Designing a minibinder against a bacterial HicB-like antitoxin domain-containing protein

Target sequence: MKDLSKYPFEIRPLSKKEGGGYMISFTDFSECISDGETIAEAIENGMDALQETIAALESLNMPVPEPDSGGSHSGKFIQRVPKSIHARLVMRAKQEDVSMNSLVLSILAESLGKREKV

Starting binder sequence: DKDKLEKLLKRSFKFLKRLVRKADLDDDEKDKLIEALEKVFEKFSRKAERAKSGDLQRFAFRLFSLKQIVVAAVFGGNGDGSFLPFLERRV

Structure prediction before any mutation:
């Protein structure tokens, strides 16, 4: 049985537009998130979700990310972009003969690297 | 095992509906999103029940993808429902 306390998590407050409360996410997982009206409640709900996610992955013989792996979570998010930005990404990915995901990764990595130099 | 996947599916669906109900959206938009989520849940449940064990891993991956799409739509401040047909096709 995995030691659930070893998995790092992030908590952020939800805006009024988002319905208020707090969201918890486990950075090693792509889809392990929950919420609560208080920070304590968000953590409790998050640990329940974590346990259920791990149990499902194990029962399906799917890899369970190791604590502090970062990599299993870090490759996947969904962002809505304006149509003009989407079209530019599609065109450039085709020009460079890479997948859209590879192109976006390289753009993000370059941007984050420039800020880290300061 | 199908039991663990079903439990995760039910938790995820309950969480997604709670997010939609909490969001600052028109009641009509909320109703459309809830209806779409219920249709997707029903499709997932039927397919998961009939799936072979090798197919269950693919369904788990699709469930994870659907959660990301819905969370991004609700938390990204764009809950106009433009992703509803896209969600229905993902199943």
């Amino acid at each position: 049985m995995k030691d659930l306390s070893k998995y790092p998590f992030e908590i952020r407050p939800l805006s009024k537009k988002e319905g208020g409360g707090y969201m918890i996410s486990f950075t090693d997982f792509s889809e392990c998130i929950s919420d609560g009206e208080t920070i304590a409640e968000a953590i409790e709900n998050g640990m329940d979700a974590l346990q259920e996610t791990i149990a499902a992955l194990e029962s399906l013989n799917m890899p369970v990310p190791e604590p502090d792996s970062g990599g299993s979570h870090s490759g996947k998010f969904i962002q809505r972009v304006p149509k003009s930005i989407h079209a530019r990404l599609v065109m450039r990915a085709k020009q460079e003969d890479v997948s859209m995901n590879s192109l976006v990764l390289s753009i993000l990595a370059e941007s984050l690297g420039k800020r880290e130099k300061v | 095992d199908k039991d663990k996947l079903e439990k995760l599916l039910k938790r995820s669906f309950k969480f997604l509906k709670r997010l939609v109900r909490k969001a600052d959206l028109d009641d009509d938009e909320k109703d459309k999103l809830i209806e779409a989520l219920e249709k997707v849940f029903e499709k997932f449940s039927r397919k998961a029940e009939r799936a072979k064990s090798g197919d269950l891993q693919r369904f788990a991956f699709r469930l994870f993808s659907l959660k990301q799409i819905v969370v991004a739509a609700v938390f990204g401040g764009n809950g106009d429902g433009s992703f509803l047909p896209f969600l229905e096709r993902r199943v």

All structures and binding effects described here were computed rather than measured, and would need checking by experiment.

Trial 1 changed the binder's F to H at position 64, in helix 3, and N to K at position 78, in a loop. The starting design had no reliable placement on the target, so neither old residue had known contacts. Predicted binding was weaker. The variant could not be placed either, leaving no structural explanation, and the start remained the running best.

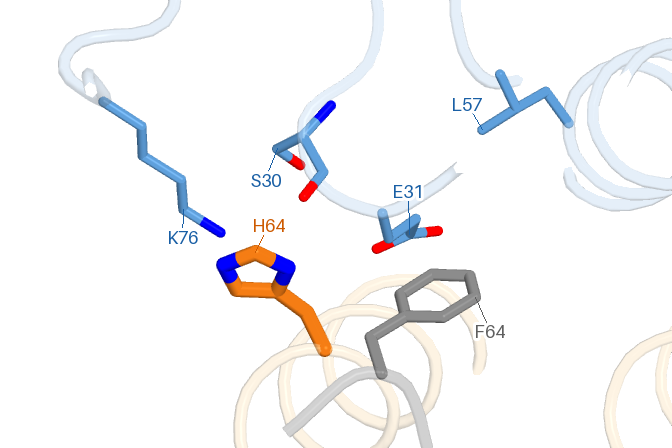
F to H at binder position 64 with target S30, E31, L57 and K76, showing the old side chain in gray, the new one in orange and target residues in blue. Dashes in these pictures mark polar contacts in a single prediction; the text follows the consensus of the predictions, so the two can differ.

Trial 2 changed Q to Y at position 68 and F to Y at position 75, both in helix 3 of the still unplaced binder. The pair came out behind in the prediction and was dropped. The binding mode stayed uncertain, so neither tyrosine's effect could be traced.

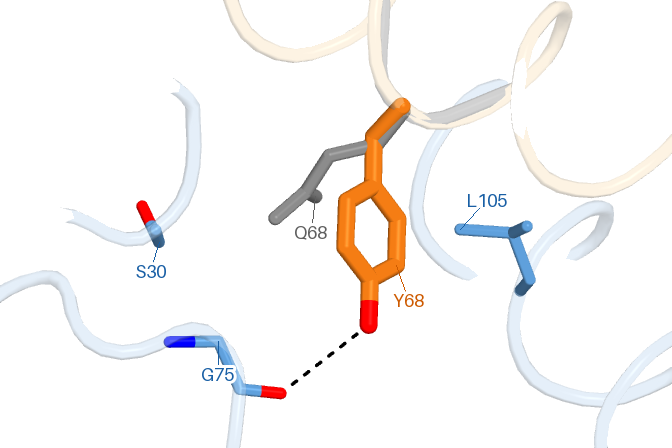
Q to Y at binder position 68 with target S30, G75 and L105, the old binder overlaid on the new pose.

Trial 3 changed D to S at position 1, the N-terminus, and F to L at position 75, again with no established contacts. This was predicted to boost binding, and the variant became the running best. A defined complex emerged, with a backbone hydrogen bond between binder S1 and target S59, and binder L75 lying against target E18 and M23. Leucine may have fitted beside the methionine more easily than an aromatic ring, though either change could have driven the gain.

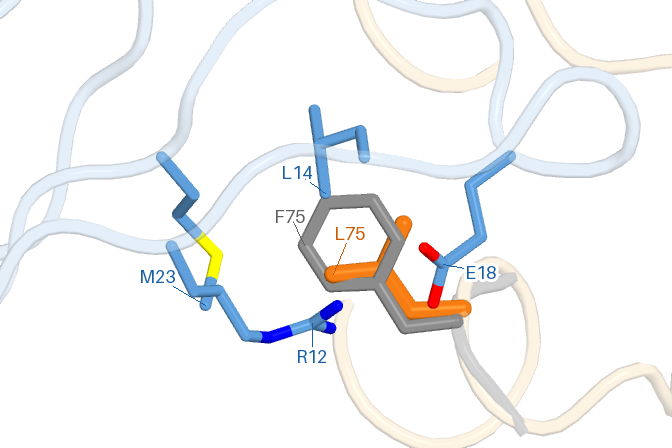
F to L at binder position 75 with target R12, L14, E18 and M23, the old binder overlaid on the new pose.

Trial 4 changed S to V at position 1 and D to Y at position 55, in helix 3. The serine had hydrogen-bonded to target S59, and the aspartate had formed a salt bridge with target R115. The changes were expected to reduce affinity and were not kept. The valine rested on target S59 and L60, while the tyrosine lay against R115 and hydrogen-bonded to it, probably a poor substitute for a charge pair. Elsewhere, binder F86 left target V98, and target D97 gained a hydrogen bond from binder S82 but also a like-charged neighbor in binder D80.

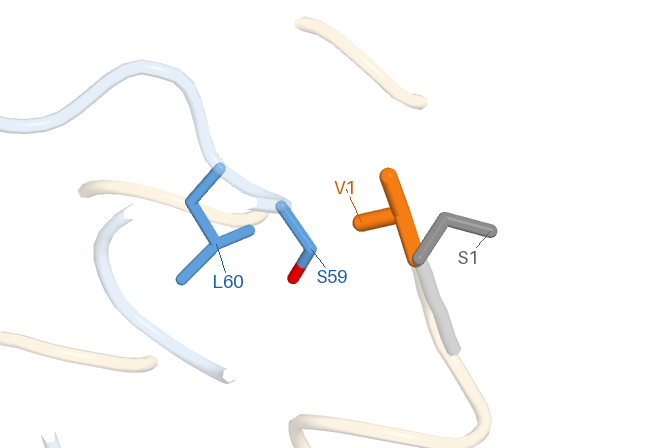
S to V at binder position 1 with target S59 and L60.

Trial 5 changed L to E at position 8, in helix 1, and A to K at position 23, in a loop. The leucine had sat against target E52, T53 and A56, while the alanine only grazed target K17, E18 and G19. Predicted binding was much weaker, and the pair was discarded. The binder no longer had a dependable placement. A likely cause was the loss of nonpolar packing and the arrival of a negative charge beside E52, although the lysine may have contributed.

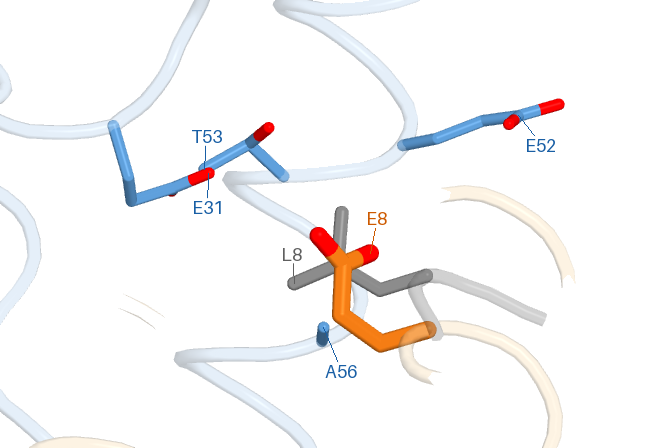
L to E at binder position 8 with target E31, E52, T53 and A56.

Trial 6 changed K to P at position 4, near the start of helix 1, where the lysine had touched target A55, A56 and S59. The proline was predicted to be advantageous and joined the running best. It touched the same residues, so the contacts alone did not explain the gain. Proline is often accommodated in a helix's first turn, and its rigid, nonpolar ring may have suited these small target side chains.

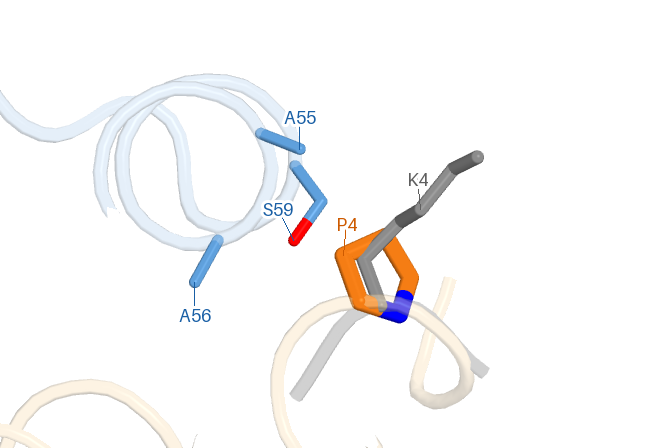
K to P at binder position 4 with target A55, A56 and S59.

Trial 7 changed A to V at position 23 and D to Q at position 24, in the loop after helix 1. The alanine had brushed target K17, E18 and G19, and the aspartate had leaned on K17, their backbones hydrogen-bonded. The variant came out ahead in the prediction, and both changes were carried forward. Binder V23 settled against target E18, and binder Q24 kept its hold on K17 while also reaching target K16. Farther off, binder Q68 gained a hydrogen bond to target S30. The larger side chains probably let the loop fit more closely, but their contributions could not be separated.

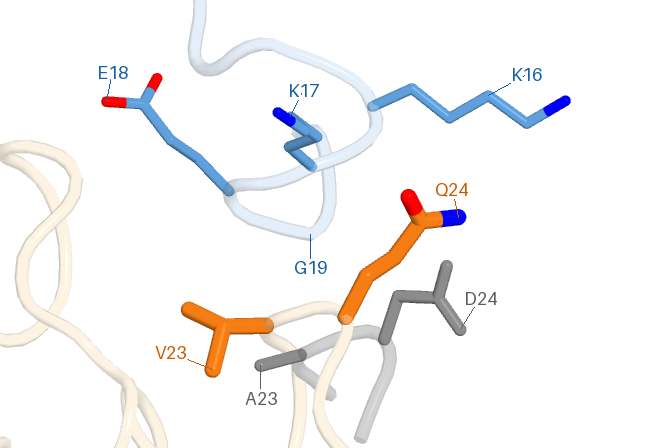
A to V at binder position 23 and D to Q at position 24 with target K16, K17, E18 and G19.

Trial 8 changed D to Y at position 55 and L to I at position 75. In the running best, the aspartate made only marginal contact with target R115, and the leucine lay on target E18 and M23. The pair was predicted to diminish binding sharply and was dropped. The tyrosine found no lasting partner, the isoleucine added target L14 to the leucine's contacts, and binder L8 lost touch with target E52. Tyrosine 55 had now appeared in two setbacks, making it a suspect, but isoleucine's branch near the backbone may also have suited the helix less well.

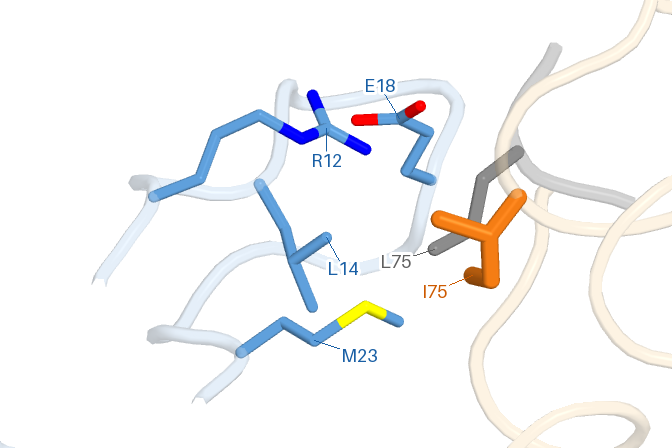
L to I at binder position 75 with target R12, L14, E18 and M23.

Trial 9 changed R to S at position 11, in helix 1, and G to Q at position 54, in helix 3. The arginine had stretched across target D48, A49 and E52, forming a salt bridge with E52, while the glycine had no consistent target contact. The changes were expected to enhance affinity, and both entered the running best. The serine made just a hydrogen bond to E52, and the glutamine stayed clear of the target, so the contacts offered little explanation. Replacing glycine may have steadied helix 3, or the short serine may have let helix 1 seat more comfortably.

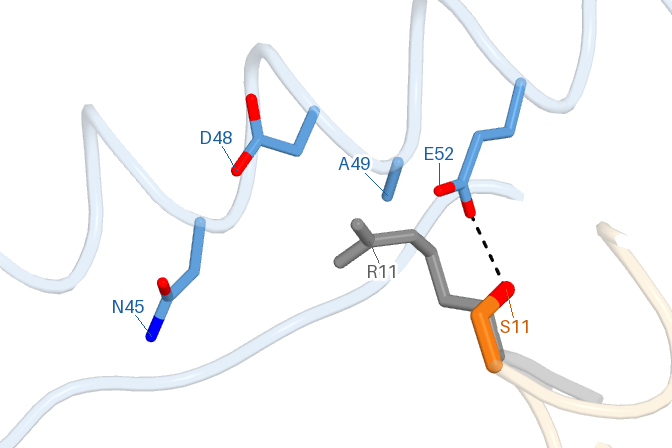
R to S at binder position 11 with target N45, D48, A49 and E52.

Trial 10 changed A to L at position 60 and F to Q at position 64, a turn apart in helix 3. The alanine had touched target M62, and the phenylalanine target E31 and L57. Predicted binding was weaker, so the running best stood. The leucine reached target L57, L60 and M62, but the glutamine kept only E31, which binder Q68 now also touched. Binder L5 lost target L60, and binder F61 lost target M62. The added leucine bulk apparently rearranged the nonpolar patch without making up for the missing ring.

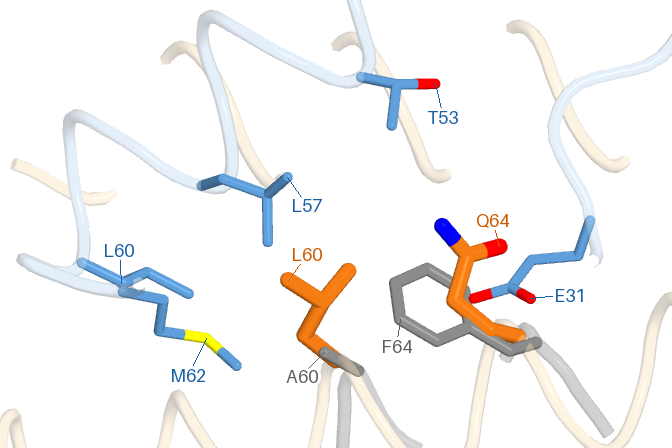
A to L at binder position 60 and F to Q at position 64 with target E31, T53, L57, L60 and M62.

Trial 11 changed V to T at position 71, in helix 3, where the valine had only skimmed target M23. The change was predicted to be tolerated, with binding about the same, and was not adopted. The threonine rested against target I33. The two side chains are similar in shape, which probably made them interchangeable at this lightly engaged position.

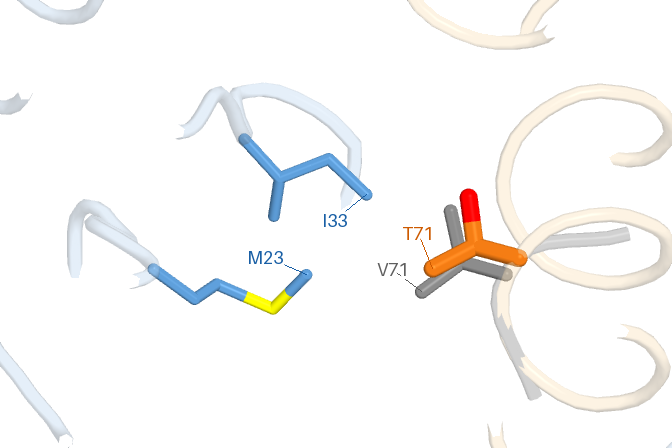
V to T at binder position 71 with target M23 and I33.

Trial 12 changed F to Q at position 64 and G to A at position 76, at the end of helix 3. The phenylalanine had covered target E31 and L57, and the glycine had no regular partner. This variant came out far behind in the prediction and was set aside. The glutamine hydrogen-bonded to the backbone of E31 but left L57, and the alanine made no stable contact. Binder Q68 moved against target E31, while binder R89 lost its salt bridge to target E96. Beyond the lost nonpolar packing, alanine may have hindered a turn that needed glycine's flexibility.

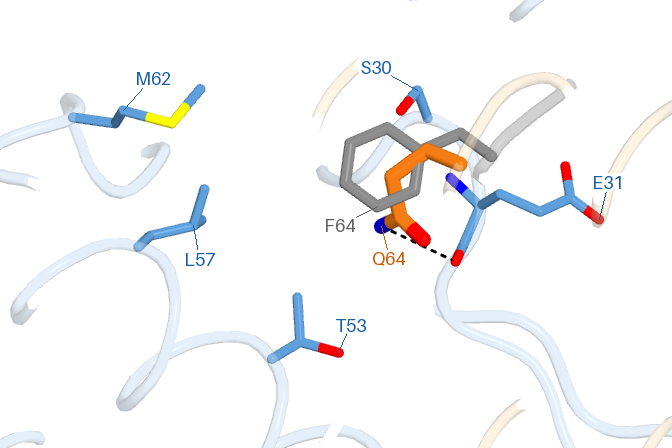
F to Q at binder position 64 with target S30, E31, T53, L57 and M62.

Trial 13 changed Q to V at position 57, in helix 3, and F to Q at position 64. The old glutamine had touched target M62 and hydrogen-bonded to the backbone of target L60, and the phenylalanine had lain on target E31 and L57. The pair was predicted to be damaging and was not kept. The valine retained M62 but not the hydrogen bond, and the new glutamine hydrogen-bonded to target S30. Binder K67 and Q68 came against target E31, but binder L5, A60 and R90 lost their packing with target L60, M62 and S106, respectively. The new polar partners seemed not to repay the looser packing.

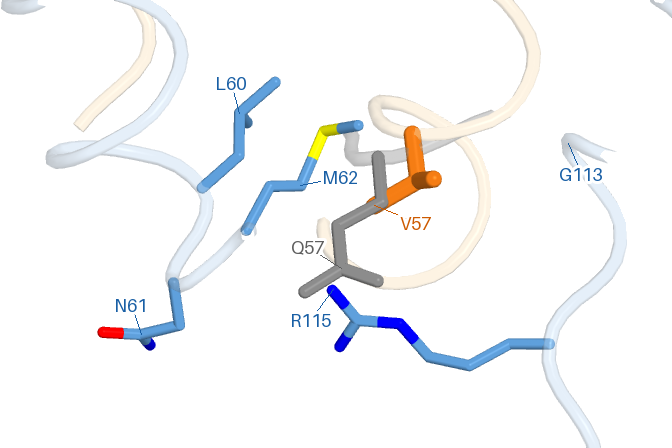
Q to V at binder position 57 with target L60, N61, M62, G113 and R115.

Trial 14 changed F to K at position 15, in helix 1, and L to F at position 56, in helix 3. The phenylalanine had lain across the target strand at I33, S34 and D35, and the leucine against target L60. Affinity was expected to fall steeply, and the running best was retained. No trustworthy complex was obtained. Lysine might have paired with D35 but probably could not replace the ring's broad nonpolar face, and the bulkier residue at 56 may have caused crowding.

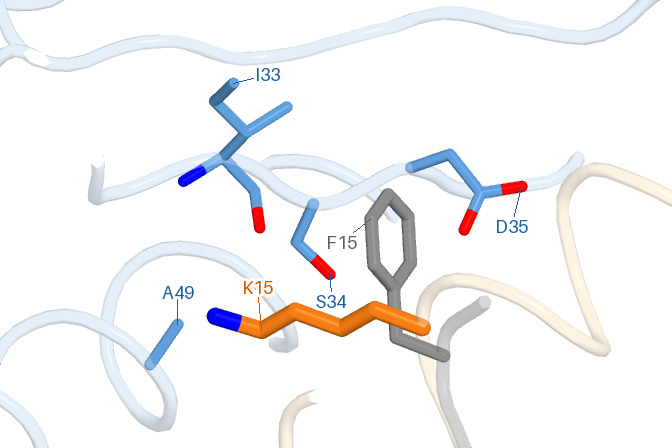
F to K at binder position 15 with target I33, S34, D35 and A49, the variant overlaid on the earlier pose.

Trial 15 changed only F to Q at position 64, removing the ring that met target E31 and L57. This was predicted to diminish binding, and phenylalanine stayed. The glutamine hardly reached target S30 and E31, though binder Q68 again moved against E31. Lost nonpolar contact with L57 was the likely cost. This change alone could account for the declines in trials 10 and 13, while the larger one in trial 12 suggested an extra penalty from alanine 76.

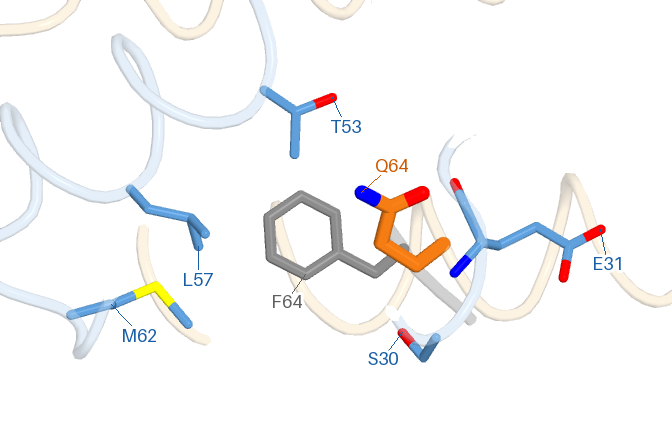
F to Q at binder position 64 with target S30, E31, T53, L57 and M62.

Trial 16 changed P to S at position 4 and F to V at position 15. The proline had sat on target A55, A56 and S59, and the phenylalanine on target I33, S34 and D35. The variant fell far behind in the prediction and was dropped. The serine touched A56 and hydrogen-bonded to S59, while the valine scarcely reached the strand. Binder S1, R18 and L19 gained contacts with target S59, S34 and D35, respectively, but binder L5, L8 and R90 lost packing with target L60, T53 and S106. Helix 1 seemed to have shifted after losing support at both points.

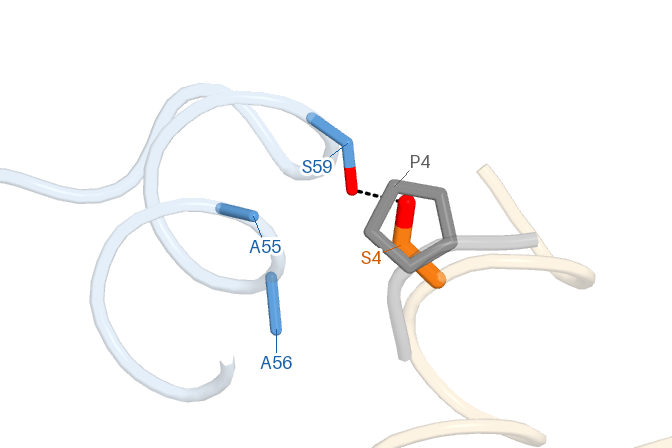
P to S at binder position 4 with target A55, A56 and S59.

Trial 17 changed L to T at position 5, in helix 1, and A to K at position 60, in helix 3. These residues had touched target L60 and M62, respectively. Predicted binding was far weaker, and neither change was kept. The binder's placement became uncertain, plausibly because a smaller polar group and a long charged one both faced the same nonpolar patch.

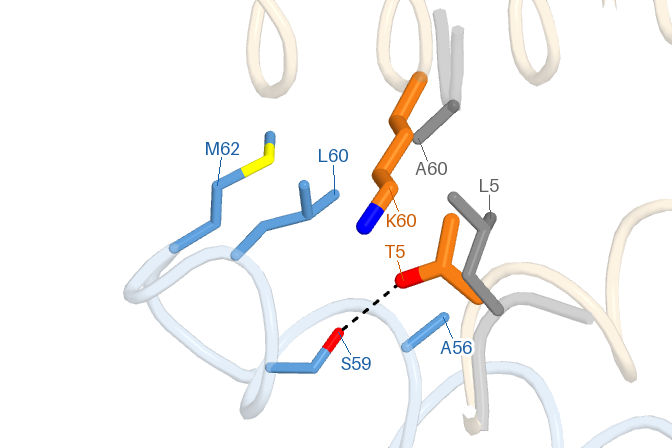
L to T at binder position 5 and A to K at position 60 with target A56, S59, L60 and M62.

The best design overall came from trial 9, carrying S1, P4, S11, V23, Q24, Q54 and L75 in place of the starting residues. It had a well-defined modelled interface and was predicted to bind far more strongly than the start.

Final binder sequence: SKDPLEKLLKSSFKFLKRLVRKVQLDDDEKDKLIEALEKVFEKFSRKAERAKSQDLQRFAFRLFSLKQIVVAAVLGGNGDGSFLPFLERRV

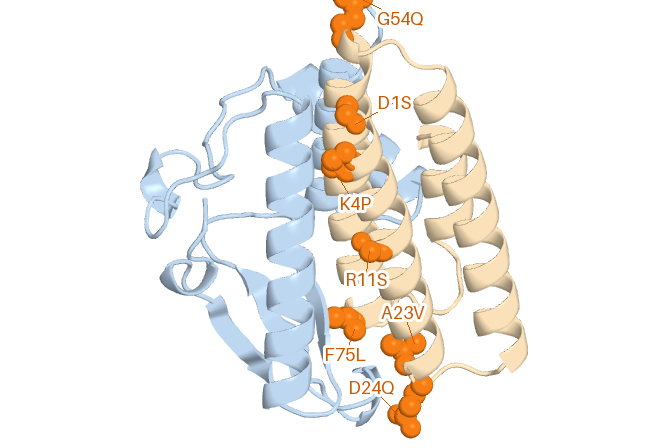
The whole final complex, with the target in pale blue, the binder in pale orange and side chains that differ from the start as orange spheres.

The predictions favored a binder that covered the target's nonpolar surface from T53 to M62, using P4, L5 and L8 from helix 1 and L56, A60, F61 and F64 from helix 3. They also favored an aromatic F15 over target I33, L75 beside target M23, and V23 and Q24 along target K16 to E18. Only proline 4 and phenylalanine 64 were supported by single changes, so the other preferences were less certain. Binder I69 and F86 covered another patch around target L103, L105 and S106, though neither was varied.

Around this packing, the modelled interface paired binder R18 and K22 with target D35, binder R89 and R90 with target E96, and binder D55 with target R115, while binder S11 and Q57 supplied hydrogen bonds. The predictions argued against polar or charged replacements at binder positions 5, 8, 15, 60 and 64, and more tentatively against shrinking the side chain at 15, placing tyrosine at 55 or giving up glycine at 76.